Client: The target is protein vraC from Mammaliicoccus.

Target sequence: MQHYLEDGIEIIDVIFNKEDVEAYKKILPIKKNNCAVPVLYLASLWPEFSIFERFLEKEIYLKETSVEQYKAIDVDTIYKAELKNEKIKKVKSFTIYEFSLTITSGDNIYTRLKQTFVGK

Starting minibinder: MRLIKKFEKDGYLVAFVKDDDGEYYLAFNQNFWTDDPGAFLKQKLEENIELPSDEELERIADKLIEFFKSR

Folding the sequences together gives this model.
């Protein structure tokens, strides 16, 4: 059995509340009638994950973020959000961590967000 | 990406960045150290935006930080 528990996988159910998303959209000068849930709104999900909270106790910095949006995420709809620590790689005195956040419903993937961190 | 302005408060960093095509993004980072604005999670802004004043950018950043703190 591999130690994937050390890499960490956490899955939660999420609903993006229509009123909250609309309030968020009023803050930003984004296009009217773009996708229902803006990609930056997904940043509100990080605190929902316990493995991310423990990760923040480390001395780290963000090296890279990438976002792939395959389908628009709708408000008031149930999705699954998976946060996975995809990679831990030691490079000399540094450790590289890669997390992916994936939003799904059934067999469909809606958005995949990756963040790469560097820590000691 | 090129950093236009940044604002830090309560462990949040909010930045306005511009890509090589002239498109503006709002970039958001929570409790992470970085010197590369291209590394942030970013939201594309509407086309042909006039860059808001420093005061308007700070107000937007304050509201965004309040929104994420209330979650």

Consultant: All structures and effects here are computed rather than measured, with each effect drawn from a comparison of predicted interfaces.

Client: What happens with L45E in the binder?

Consultant: L45 sits in a loop and rests against target P29. The mutation brings a large predicted loss, so the starting design remains the parent sequence. The mutant cannot be placed reliably on the target, but a likely problem is putting a charge where a nonpolar side chain meets the proline ring.

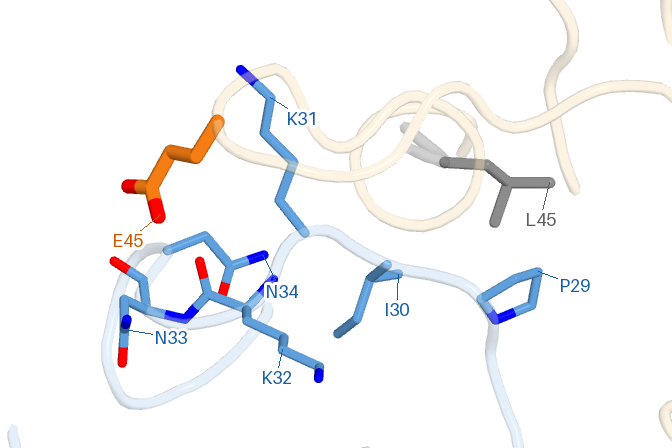
L45E overlaid on the parent's pose, with the old side chain gray, the new one orange and target residues P29 to N34 blue. Throughout, dashed lines are the polar contacts of just the one model drawn; the text follows the consensus of the predictions, so the two can differ.

Client: What about E47D, in the same loop?

Consultant: E47 forms a salt bridge with target K31. Predicted binding is essentially unchanged, and the mutation is not kept. Aspartate makes the same bridge, suggesting that either length of acid can reach the lysine.

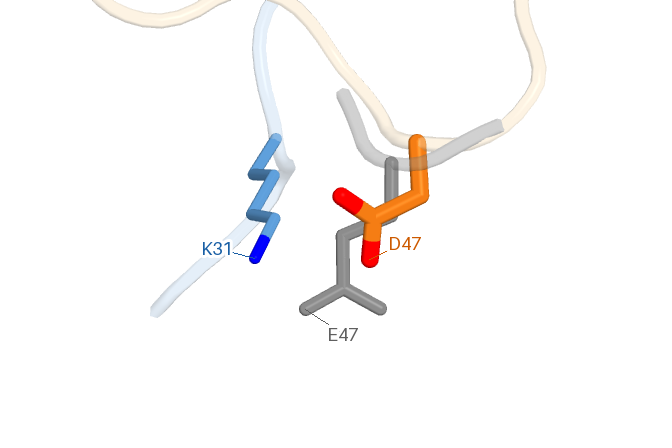
E47D beside target K31.

Client: And K44T?

Consultant: K44, on the binder's fourth strand, only grazes target I30. Expected affinity stays about level, so the parent sequence stands. Threonine lies against target K31 instead, apparently trading one minor contact for another.

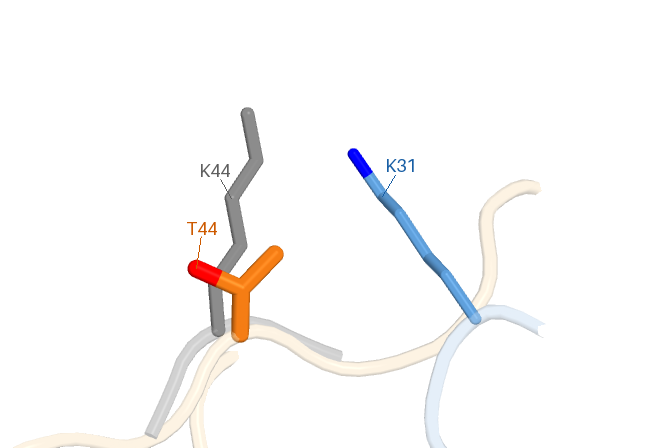
K44T with target K31.

Client: How does A39S fare?

Consultant: Binder loop residue A39 touches target L62 and K63, and its backbone hydrogen-bonds to target T65. The mutation is predicted to be neutral and is left out. Serine keeps the T65 bonds and adds one to the L62 backbone, which may only repay the cost of taking its hydroxyl out of water.

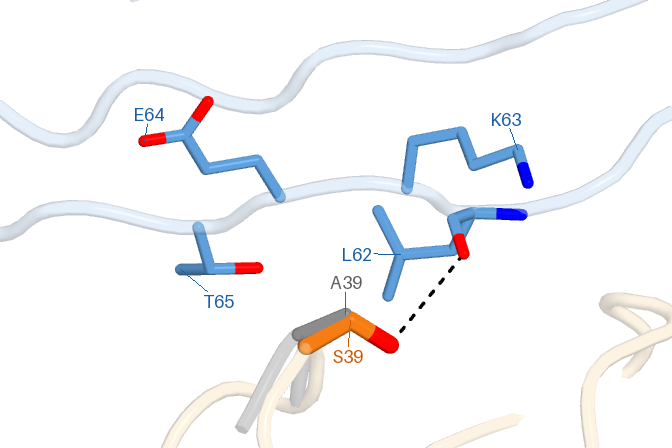
A39S alongside target L62, K63, E64 and T65.

Client: What does L26V do?

Consultant: L26, on the binder's third strand, lies against target L28. The mutation is predicted to strengthen binding, and this mutant becomes the parent sequence. Valine still meets L28, while binder F32 picks up target F55 and binder E46 stops packing against target P29. Valine's preference for strands may help, though the contacts offer no clear explanation.

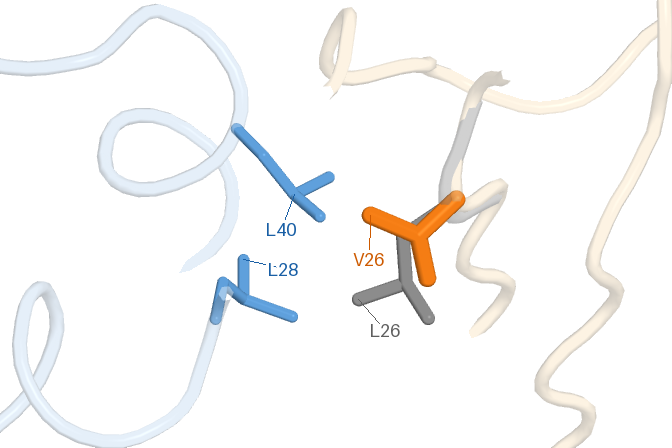
L26V with target L28 and L40.

Client: What about I60L on that background?

Consultant: I60, in the binder's helix, lightly brushes target I27, L28 and P29. This swap is expected to reduce affinity, so isoleucine stays. Leucine brushes only I27; perhaps its different branching fits less well at the edge of the interface.

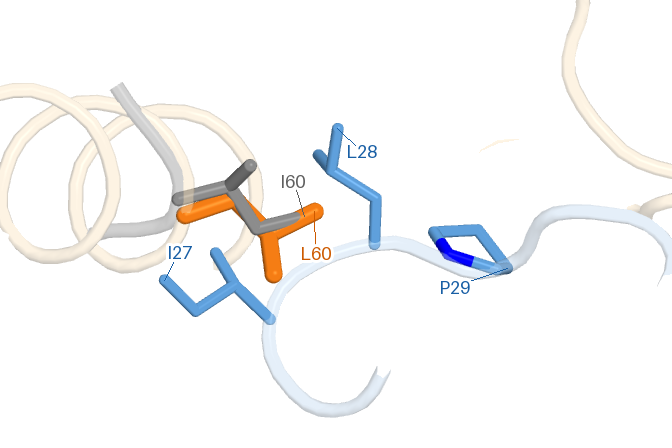
I60L near target I27, L28 and P29.

Client: And P52Y?

Consultant: P52 lies in a binder loop with no consistent target contact. The result is a predicted gain, and Y52 joins V26 in the parent sequence. Tyrosine only skims target P29, but binder L45, E47 and F68 gain contacts with target L28, P29 and L40, respectively. Some packing against target A43 and F52 disappears. The benefit may be indirect, through a shift in how the binder sits.

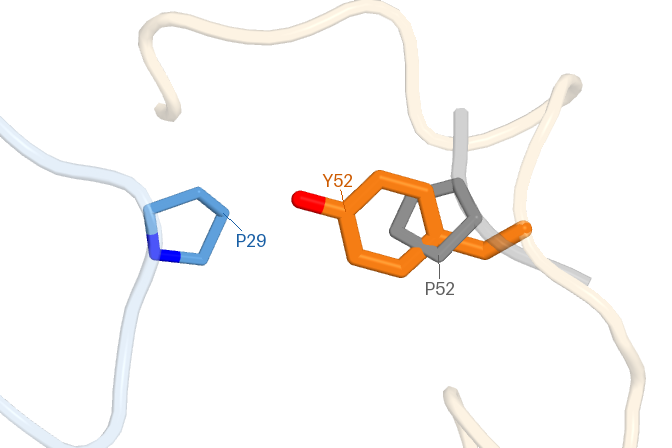
P52Y near target P29.

Client: What comes of N31S?

Consultant: N31, in a binder loop, makes glancing contact with target L56. There is no appreciable predicted change, and asparagine is retained. Serine grazes target I60, and binder W33 and T34 gain contacts with target I60 and L62, respectively, seemingly without net benefit.

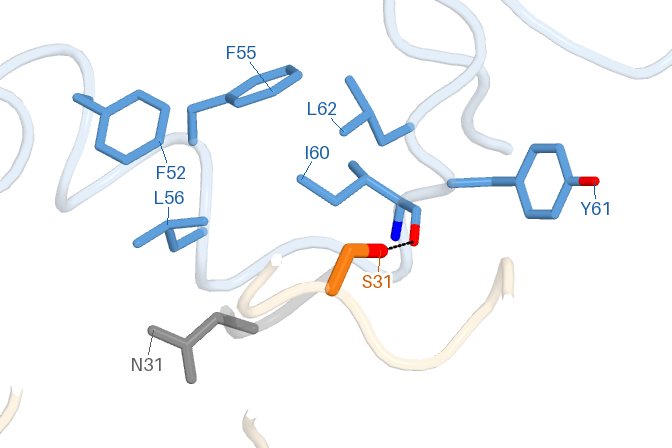
N31S with target F52, F55, L56 and I60 to L62.

Client: Back at position 39, what about A39V?

Consultant: In the current parent sequence, A39 holds target T65 through backbone hydrogen bonds. Modelled affinity is about the same, so alanine stays. Valine touches target L62, K63 and E64 but loses the backbone-to-backbone bond with T65, and these effects may cancel.

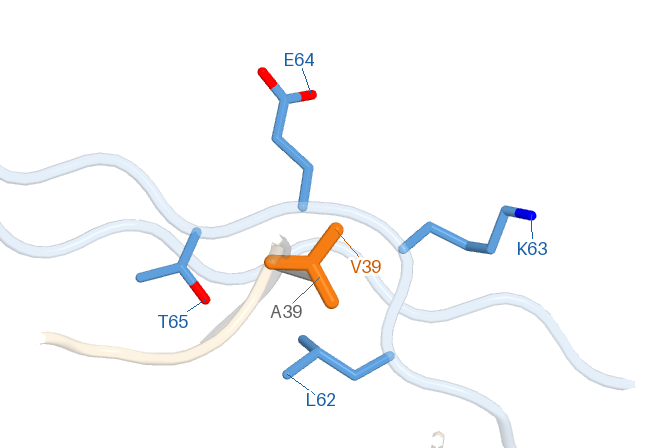
A39V alongside target L62 to T65.

Client: How does L45S compare with the parent sequence?

Consultant: Binder L45 now rests on both target L28 and P29. Serine is predicted to weaken binding greatly and is rejected. It hydrogen-bonds to the P29 backbone, but the leucine's packing is gone, and binder E46 loses its backbone bond to P29 and its contact with target I30. A small polar residue probably cannot hold this loop in place.

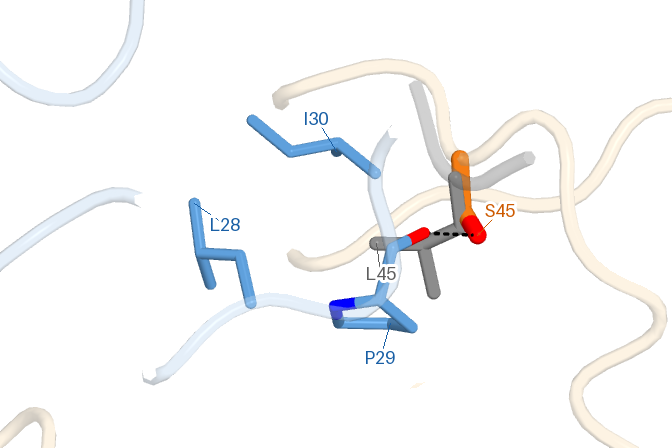
L45S with target L28, P29 and I30.

Client: What about F68I?

Consultant: F68, on the binder's helix, nestles among target Y24, L40, A43 and S44. The predicted loss is large, and phenylalanine stays. Isoleucine reaches only A43 and S44, and contacts gained elsewhere do not compensate. The broad aromatic ring seems necessary to span this patch.

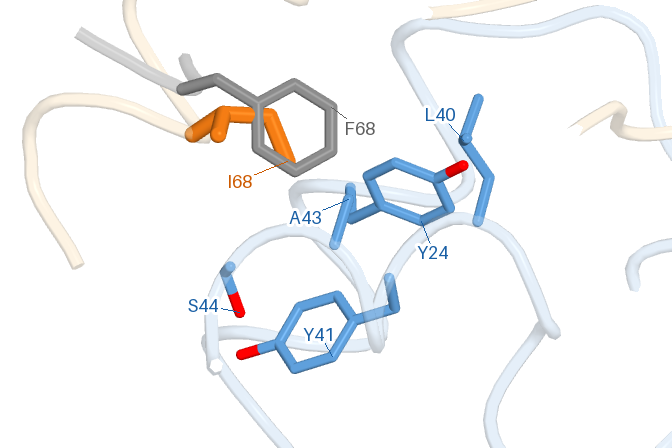
F68I among target Y24, L40, Y41, A43 and S44.

Client: And L45F?

Consultant: Again the binder's leucine starts against target L28 and P29. Phenylalanine is expected to reduce affinity and is not adopted. It keeps both contacts, while binder Q43 leaves target I30 and bonds to target Y24. The bulkier ring may shift its surroundings, which suggests that shape matters here as well as hydrophobicity.

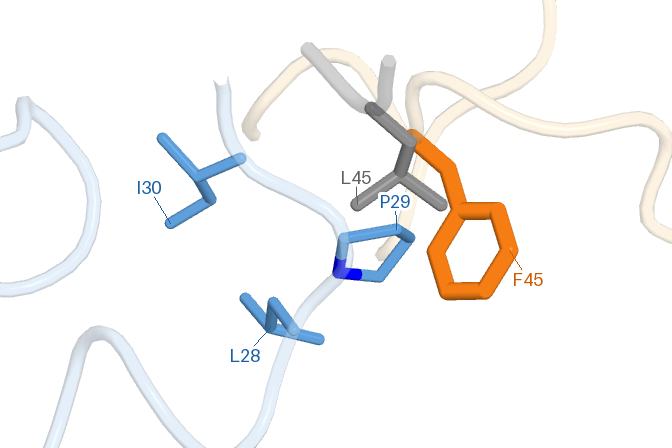
L45F beside target L28, P29 and I30.

Client: What is the effect of Q43E?

Consultant: Q43, on the binder's fourth strand, touches target L28, I30 and L40 and hydrogen-bonds to the backbone of target V39 and L40. Glutamate is predicted to strengthen binding and enters the parent sequence. It keeps those bonds, adds one to target Y24 and lies against target P38 and L40, although binder L45 loses target L28. A carboxylate plausibly suits this site because backbone amides and the tyrosine hydroxyl can all donate hydrogen bonds to it.

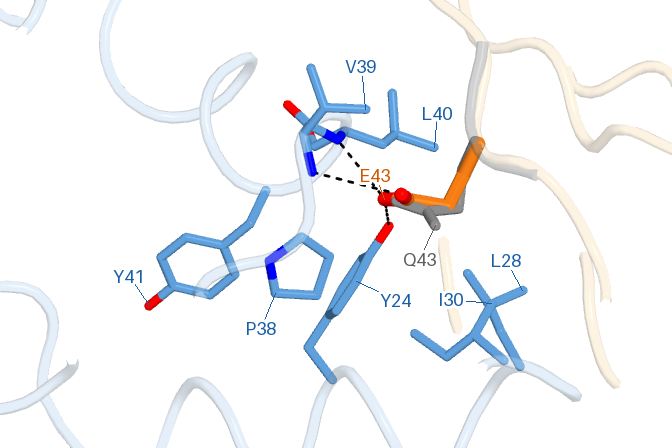
Q43E with target Y24, L28, I30 and P38 to Y41.

Client: How about L45K?

Consultant: Binder L45 now contacts just target P29. This mutant shows a predicted loss, so leucine remains. Lysine leans on target L28 instead, binder E46 loses its backbone bond to P29, and binder E47 also comes off that proline. Lysine's hydrocarbon stem may be only a partial substitute for leucine.

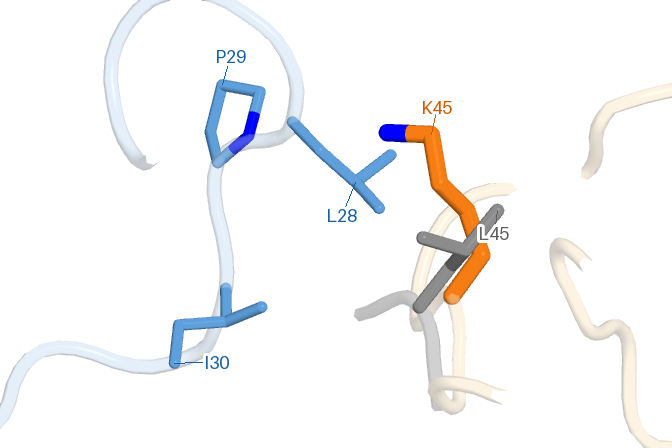
L45K near target L28, P29 and I30.

Client: What does E47D do in this parent sequence?

Consultant: Here binder E47 rests against target P29, without the earlier salt bridge. Predicted affinity hardly moves, and glutamate is kept. Aspartate makes the same contact, so side-chain length again seems unimportant.

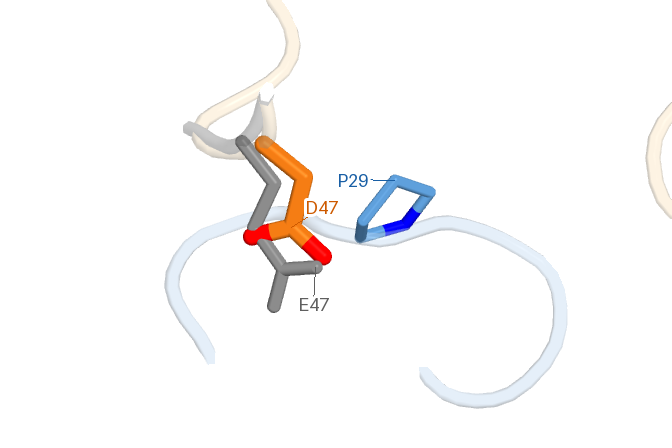
E47D beside target P29.

Client: And E43I?

Consultant: Binder E43 hydrogen-bonds to target Y24 and the backbone of V39 and L40, while touching P38 and L40. The mutation is expected to reduce affinity sharply and is discarded. Isoleucine fits against target I30, P38 and L40, but its side chain cannot hydrogen-bond, and binder F68 loses L40. Nonpolar packing apparently cannot replace that polar network.

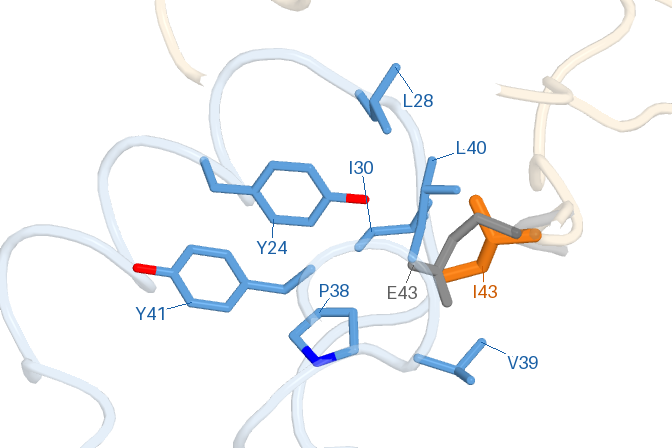
E43I with target Y24, L28, I30 and P38 to Y41.

Client: What about F40M?

Consultant: F40, in a binder loop, has only marginal contact with target L62 and T65. Methionine gives a predicted gain and is carried forward. Its own contacts are just as light, but binder W33 now meets target F52 and L62 and forms a backbone bond with L62. Binder F32 loses target F52 and F117, and binder L41 loses target A43. The flexible methionine may let the tryptophan settle into the patch that F32 occupied.

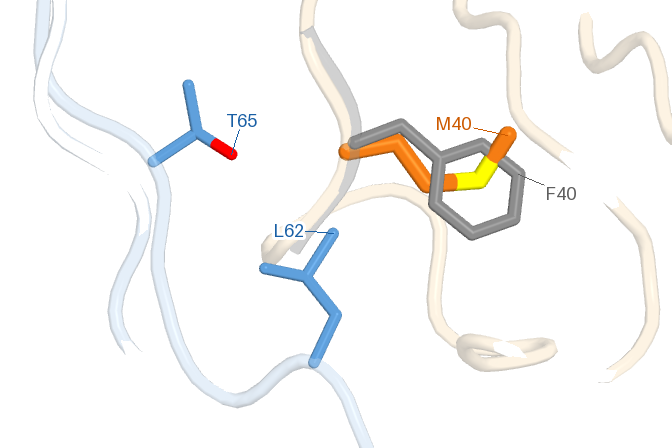
F40M near target L62 and T65.

Client: Which design comes out best overall?

Consultant: The one combining L26V, F40M, Q43E and P52Y. It shows a large predicted gain over the start, and its interface is modelled with confidence.

Final sequence: MRLIKKFEKDGYLVAFVKDDDGEYYVAFNQNFWTDDPGAMLKEKLEENIELYSDEELERIADKLIEFFKSR

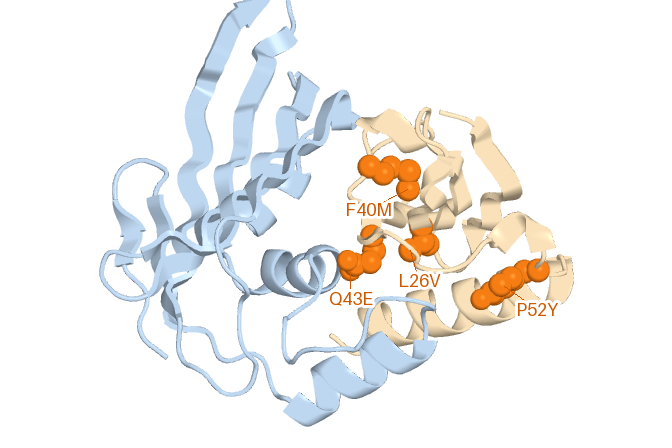
The final complex, with the target pale blue, the binder pale orange and the side chains that differ from the start as orange spheres.

Client: So what does this target want from a binder?

Consultant: The predictions are clearest at binder positions 43, 45 and 68. At 43 they favor a hydrogen-bond acceptor, glutamate over glutamine, facing target Y24 and the backbone of V39 and L40. At 45 they favor leucine against target P29, beside the backbone bond from binder E46. At 68 they favor phenylalanine across target Y24, L40, A43 and S44.

The modelled interface also has binder W33 in the hydrophobic patch of target F52, L56, I60, L62 and F117, binder A39 pairing its backbone with target T65, and binder R71 forming a salt bridge with target D20, though no mutant tests W33 or R71. Binder V26, M40 and Y52 are favored too, probably for how they position other residues.

The predictions argue against charged, small polar or aromatic replacements at binder position 45, isoleucine at 43 or 68, and leucine at 60. The mutations tried at 31, 39, 44 and 47 make little predicted difference, even when they add a contact.